# Side-chain swaps in a minibinder against a putative Se/S carrier protein

A proline, set in a strand just after a leucine, a valine and an isoleucine, was the landmark of this binding site. It belonged to a putative Se/S carrier protein-like domain-containing protein from Syntrophomonadaceae, and the sequence used may be a single domain of that protein.

Target sequence: MSKQLIKLDDYGLLTFSTTTQALKAEKVLHRSGAEYLVIPIPREISASCGLAVKTRLESLAAQRELLQNEQVRVEAAYHIRPQGKAWEVIPIE

Starting minibinder, 86 residues: SGDDDSEDKLMVFVLLSQYAGELFDDDEELSADAIVDRFIRFLAELFPDAGERIRKILRRMIRKSGVSPSKRMTAQSLIDFVEEQV

Here is the predicted structure of the unmutated complex.
């Protein structure tokens, strides 16, 4: 179930160093029953690969920890929310 | 640049695979171009900056696969051809 997450404007984002790491993350999150989407990296984010994981903000810390425990390295984490006609990008930790 | 091409192909495969169930019924058959157009329109609606780069990559992958432009196919069949290149 990801239809509500697709349109969510206030969310958590995890980035990865390679598409292979993003795919590993997807597999780990899928097995855990997490709610997530793999999305193209937003234009406002400078990242090493073109894929990121979108998740509900309240789930981001738990998903980041799960990925680290499964030896999937998260490059960076962000809180994304609307700011007028643009996006606010808030780094997490 | 070969590493970038491989990453680009994997990115396109992952995105197409993830969203195909949202965009296409299992038994729906369309030309490869029509599948691409629906997928890219969806991506551009939700992720405005992503569409044209991904369209170029995907069309190149389809051309290399030898898929006939006139033959109708399911989205899953197209995904399988794309997967062969990743």
């Amino acid at each position: 179930m990801s239809k509500q997450l697709i349109k969510l404007d206030d969310y958590g984002l995890l980035t990865f160093s390679t598409t292979t790491q993003a795919l590993k993350a997807e597999k780990v999150l899928h097995r855990s029953g997490a709610e997530y989407l793999v999305i193209p990296i937003p234009r406002e984010i400078s990242a090493s690969c073109g894929l990121a994981v979108k998740t509900r903000l309240e789930s981001l810390a738990a998903q980041r920890e799960l990925l680290q425990n499964e030896q999937v390295r998260v490059e960076a984490a962000y809180h994304i929310r609307p700011q007028g006609k643009a996006w606010e990008v808030i780094p997490i930790e | 640049s070969g590493d970038d091409d491989s990453e680009d192909k994997l990115m396109v495969f992952v995105l197409l695979s993830q969203y195909a169930g949202e965009l296409f019924d299992d038994d729906e058959e369309l030309s490869a171009d029509a599948i691409v157009d629906r997928f890219i329109r969806f991506l551009a609606e939700l992720f405005p900056d992503a569409g044209e780069r991904i369209r170029k990559i995907l069309r190149r992958m389809i051309r290399k696969s030898g898929v006939s432009p006139s033959k109708r196919m399911t989205a899953q069949s197209l995904i399988d051809f794309v997967e062969e290149q990743v």

Every structure and every effect on binding described here was computed, and none was measured. Each candidate carried one swap and was compared with the working design, the best found up to that point.

## Candidate 1: Q18T

Gln18, in the binder's first helix, lay against target Val38 and hydrogen-bonded to its backbone. The predicted effect of Q18T on binding was unfavorable. Threonine kept no lasting contact with the target, probably because it was too short to reach the strand. The starting sequence remained the working design.

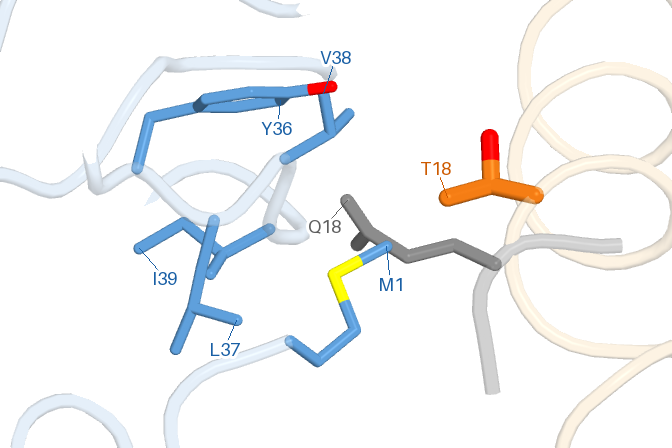
Q18T, with the old side chain in gray, the new one in orange and target residues, including Leu37, Val38 and Ile39, in blue. Each close-up shows one of several predicted models, with close polar atoms joined by dashes; a bond that most other predictions lack is treated as absent in the text.

## Candidate 2: Y19H

Next along the helix, binder Tyr19 also hydrogen-bonded to the backbone of target Val38. Y19H was modelled as an affinity-reducing change and was dropped. The variant could not be placed reliably on the target, though a smaller ring without the hydroxyl would plausibly lack tyrosine's reach.

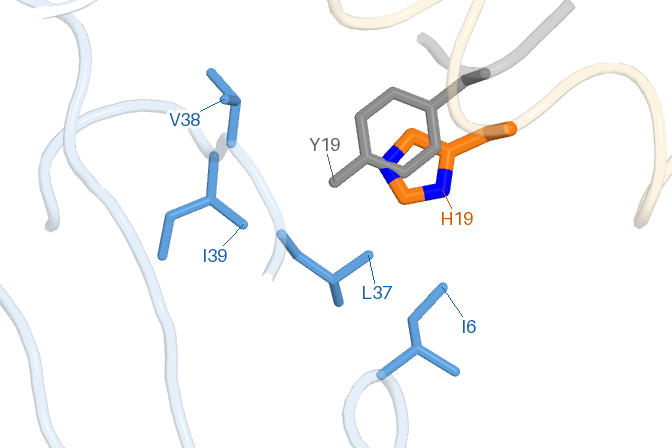
Y19H beside target Ile6, Leu37, Val38 and Ile39.

## Candidate 3: V14Y

Binder Val14, a helical turn before Gln18, rested on target Val38 and Leu51. The computed verdict on V14Y was that it made little difference, so valine stayed. Tyrosine kept both contacts and added target Leu23, but binder Gln18 lost its hold on Val38 and binder Leu15 left target Ile39. The extra nonpolar contact may have offset what the bulky ring cost its neighbours.

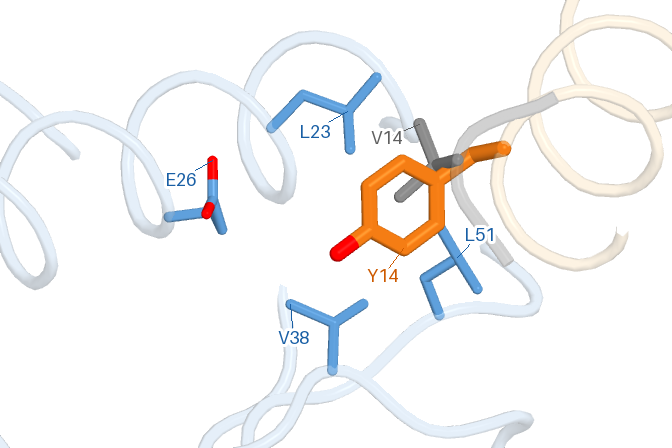
V14Y among target Leu23, Glu26, Val38 and Leu51.

## Candidate 4: E7Y

Early in the first helix, binder Glu7 leaned on target Thr19 and hydrogen-bonded to both its side chain and its backbone. In this binder, E7Y was predicted to reduce binding sharply, and it was discarded. No dependable model of the complex emerged. A large neutral ring was presumably a poor substitute for a carboxylate accepting hydrogen bonds.

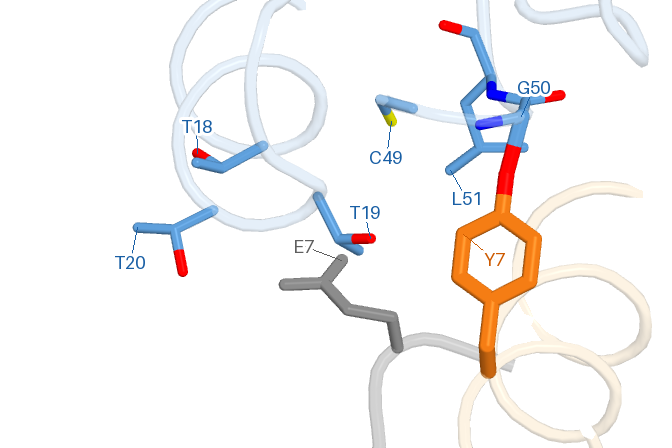
E7Y near target Thr19, Cys49, Gly50 and Leu51.

## Candidate 5: S17K

Ser17, also in the binder's first helix, had no consistent contact with the target. The predicted effect of S17K was favorable, and this became the working design. Lysine made no lasting contact either. Elsewhere, binder Met11 traded target Gly50 for Pro40, binder Val14 left target Leu51, and binder Glu7 lost its bond to the Thr19 backbone. These contacts did not explain the gain, although lysine favors helices more than serine does and may have steadied this one.

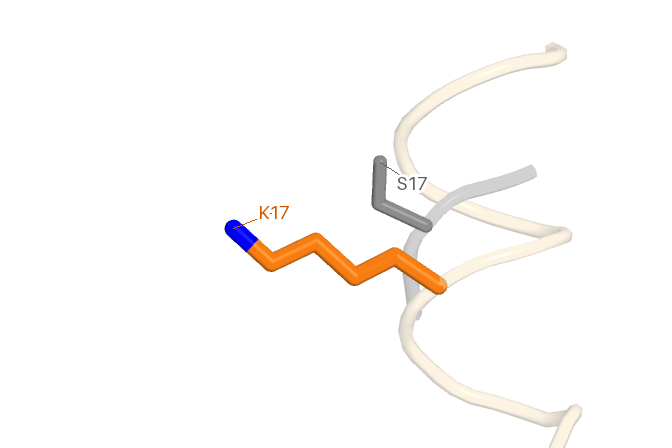
S17K, with no target residue near enough to be drawn.

## Candidate 6: E22D

In the new working design, Glu22 of the first helix lay against target Lys3 and Ile6. E22D came out as a change expected to lower affinity and was not kept. Aspartate touched target Met1 instead, and other contacts rearranged, with binder Val14 leaving target Val38 and binder Gln18 leaving target Leu37. Since the charge was unchanged, the missing methylene was the likely cause.

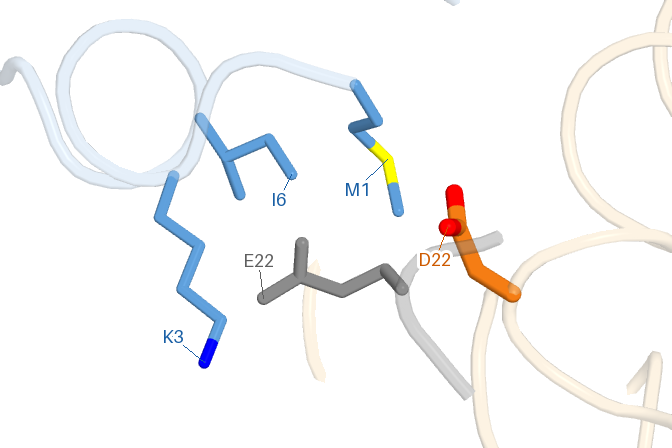
E22D with target Met1, Lys3 and Ile6.

## Candidate 7: M11W

Met11, on the target-facing side of the binder's first helix, touched target Pro40 and Leu51. The prediction judged M11W strongly detrimental, and the working design was unchanged. The variant had no trustworthy bound arrangement, perhaps because a rigid indole could not fit where a flexible methionine had.

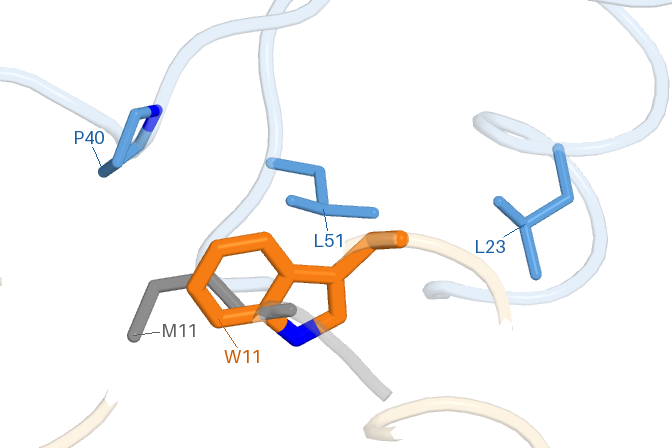
M11W near target Leu23, Pro40 and Leu51.

## Candidate 8: M11L

The same Met11, against target Pro40 and Leu51, was next replaced with leucine. M11L boosted predicted binding greatly and joined S17K in the working design. Leucine had the same partners, while binder Glu7 gained a hydrogen bond to the backbone of target Gly50 and a contact with Leu51. Binder Tyr19 lost touch with target Met1. A compact, less flexible side chain probably fitted this nonpolar patch better and let the helix settle against the neighbouring target loop.

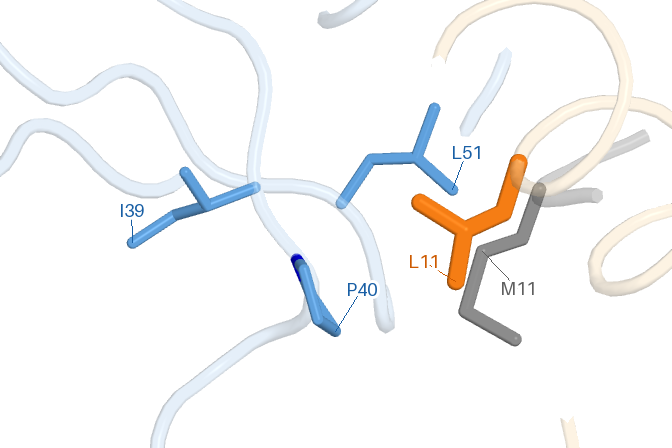
M11L beside target Ile39, Pro40 and Leu51.

## Candidate 9: Q18T with Leu11 and Lys17

Binder Gln18 now touched target Met1, Leu37 and Val38, and still bonded to the Val38 backbone. Here the computed effect of Q18T was very unfavorable, and glutamine stayed. Threonine only grazed Met1 and Val38, and the binder shifted on the target. Its Glu7 lost Gly50 and Leu51, its Leu11 moved from Pro40 to Gly50, and its Val14 picked up Leu23 and Leu51. This suggested that glutamine's reach helped hold the whole helix in position.

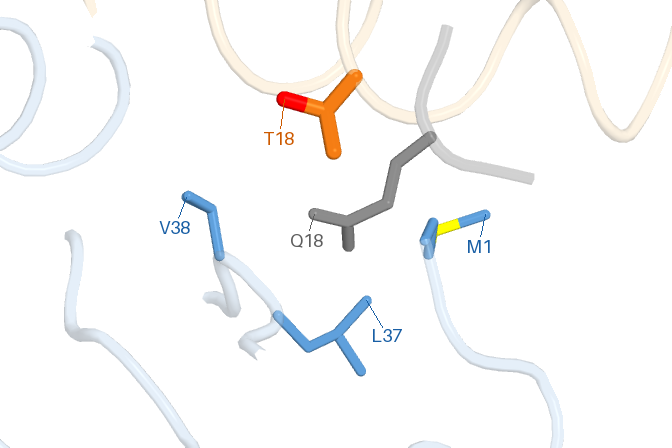
Q18T with target Met1, Leu37 and Val38.

## Candidate 10: Y19H with Leu11 and Lys17

By this stage binder Tyr19 rested on target Ile6 and Leu37. Y19H was a strongly affinity-reducing change in the model and was set aside. Again the variant's position was uncertain. Histidine, smaller and more polar than tyrosine, would probably cover those aliphatic side chains less well.

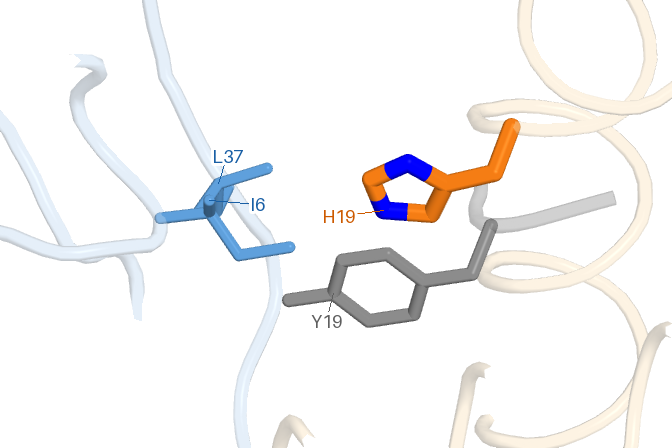
Y19H next to target Ile6 and Leu37.

## Candidate 11: E7D

Binder Glu7 hydrogen-bonded to target Thr19 and the Gly50 backbone while lying against Leu51. The computed verdict on E7D was detrimental, so glutamate was retained. Aspartate kept only the bond to Thr19, and binder Tyr19 slipped off target Leu37. The same charge on a shorter arm apparently could not bridge Thr19 and Gly50.

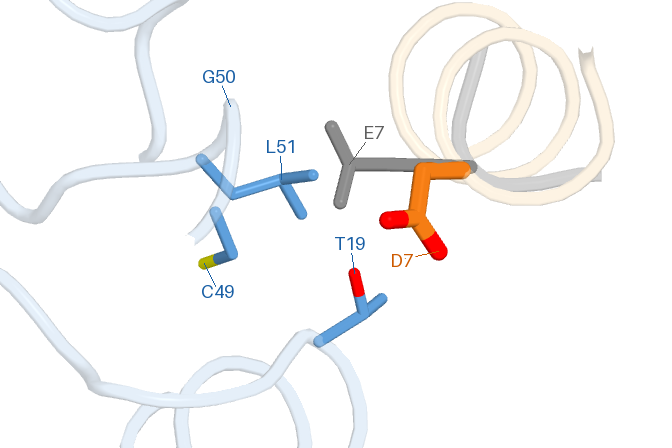
E7D among target Thr19, Cys49, Gly50 and Leu51.

## Candidate 12: L15V

Leu15, in the binder's first helix, had begun against target Ile39, Pro40 and Leu51 but now only brushed Val38. L15V was predicted to weaken binding greatly and was rejected. With no reliable complex and so little contact to lose, the interface offered no clear explanation. A beta-branched valine may have disturbed the helix or the binder's own packing.

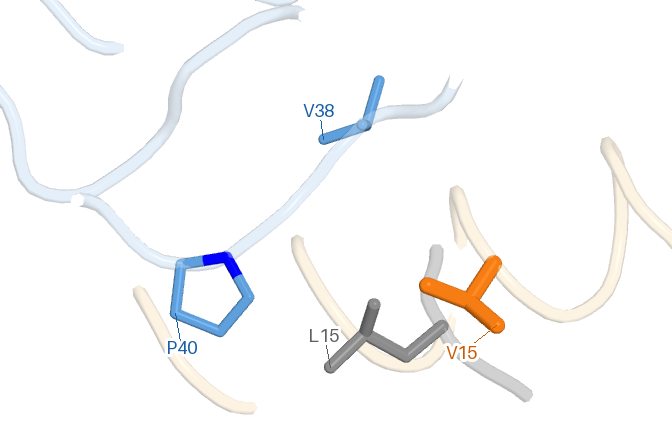
L15V near target Val38 and Pro40.

## Candidate 13: Q18D

This swap put aspartate in place of binder Gln18, which touched target Met1, Leu37 and Val38 and bonded to the Val38 backbone. The modelled effect of Q18D was highly unfavorable, and it was not adopted. The variant could not be positioned with confidence. Like threonine, aspartate was probably too short, and it would also have brought a charge to a largely nonpolar strand.

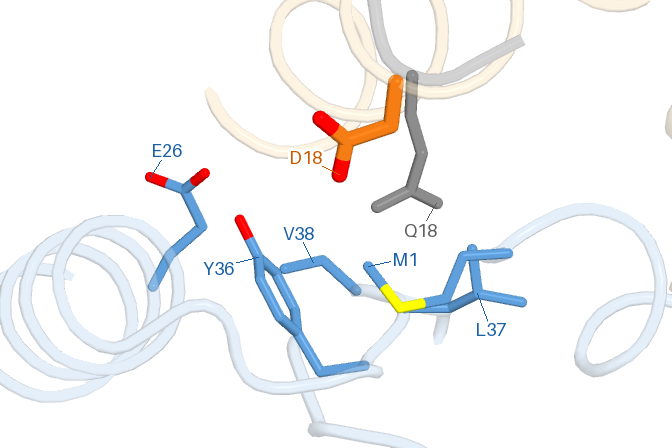
Q18D with target Met1, Glu26, Tyr36, Leu37 and Val38.

## Candidate 14: L10I

Leu10, in the binder's first helix, contacted target Leu23. L10I was predicted to be an affinity-enhancing change and entered the working design. Isoleucine kept Leu23 and also reached target Thr19. The isomers differ only in where they branch, so the gain probably came from a closer match in shape to this helical part of the target.

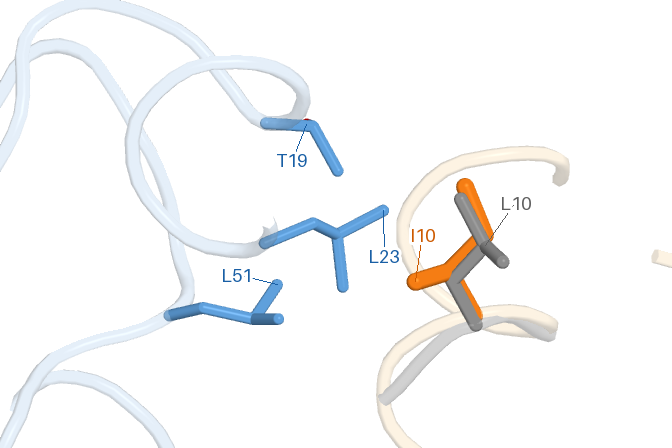
L10I beside target Thr19, Leu23 and Leu51.

## Candidate 15: V14D

Binder Val14 sat against target Val38. The calculation found V14D severely detrimental, and valine was kept. No credible bound structure was obtained. Given that the much larger tyrosine had been tolerated, the likely problem was the cost of burying a carboxylate among nonpolar side chains.

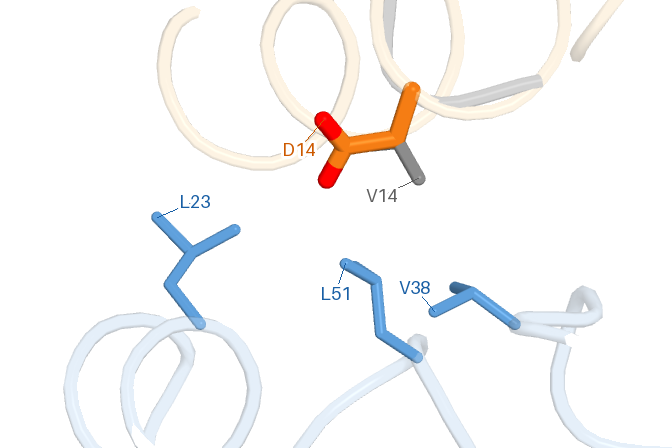
V14D, laid onto the earlier design's pose, with target Leu23, Val38 and Leu51.

## Candidate 16: E7L

Binder Glu7 now lay against target Cys49 and Leu51, still bonded to Thr19 and the Gly50 backbone. E7L cut predicted binding steeply and was discarded. Leucine merely touched Thr19, and its side chain could form no hydrogen bonds. Together with the tyrosine and aspartate variants, this suggested that the position needed both glutamate's polar tip and its length.

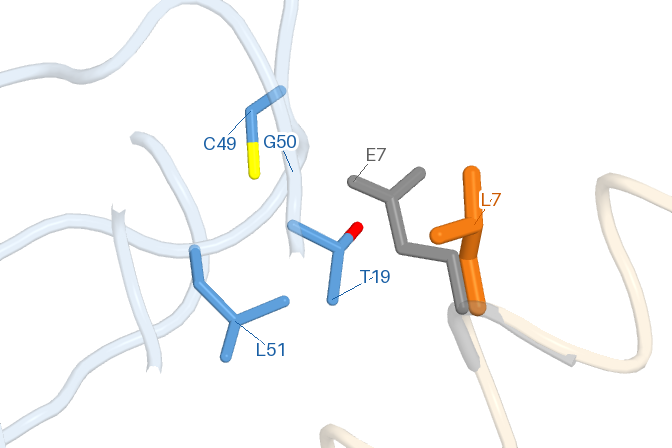
E7L near target Thr19, Cys49, Gly50 and Leu51.

## Candidate 17: R53E

Arg53, in the binder's third helix, made only glancing contact with target Pro40. The expected effect of R53E on binding was strongly unfavorable, and arginine stayed. Glutamate found no regular partner, and binder Glu7 lost target Cys49, changes that seemed too small to explain the result. Charge may have mattered, since binder Asp49 already lay near target Glu44 and the swap made that part of the binder more negative.

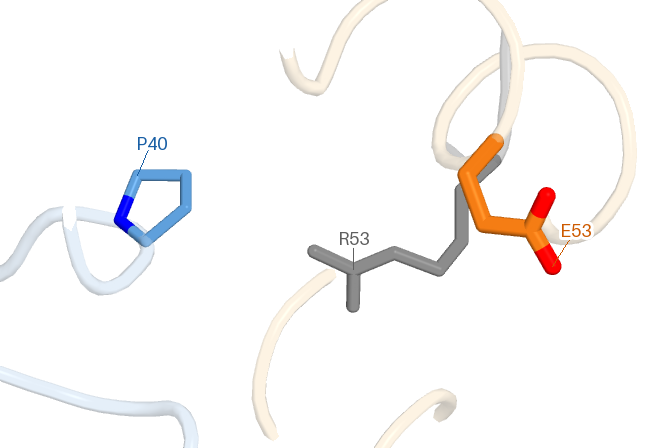
R53E beside target Pro40.

## L10I, M11L and S17K together

The best design was candidate 14, carrying L10I, M11L and S17K. It was predicted to bind far better than the starting design, with a confidently modelled interface.

Final sequence: SGDDDSEDKILVFVLLKQYAGELFDDDEELSADAIVDRFIRFLAELFPDAGERIRKILRRMIRKSGVSPSKRMTAQSLIDFVEEQV

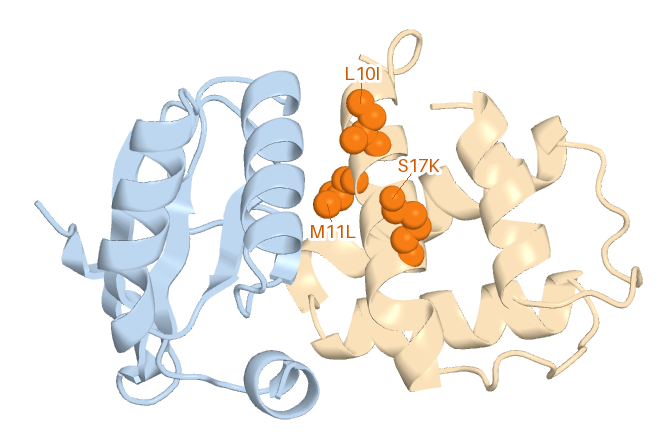
The whole final complex, with the target in pale blue, the binder in pale orange and the side chains changed by L10I, M11L and S17K as orange spheres.

## What this target wanted from a binder

The predictions favored a first helix with a nonpolar face held in place by long polar side chains. Binder Glu7 bridged target Thr19 and the Gly50 backbone, and binder Gln18 reached the backbone of target Val38. Between them, the models preferred isoleucine at position 10 against target Thr19 and Leu23, and leucine at 11 against Pro40 and Leu51. Position 14, over target Val38, accepted valine or tyrosine. Further along, binder Tyr19 covered target Ile6 and Leu37, and binder Glu22 met target Lys3 and Ile6.

The remaining contacts were never varied: binder Leu46 on target Ile6, Phe47 on Ile39 and Pro40, Asp49 on Arg43, and Ala50 on Pro40.

The predictions argued against shortening the side chains at binder positions 7, 18 and 22, and against leucine or tyrosine at 7, tryptophan at 11, aspartate at 14 and histidine at 19. They also favored leucine over valine at 15, lysine over serine at 17 and arginine over glutamate at 53, so even positions with little or no target contact were not free to vary.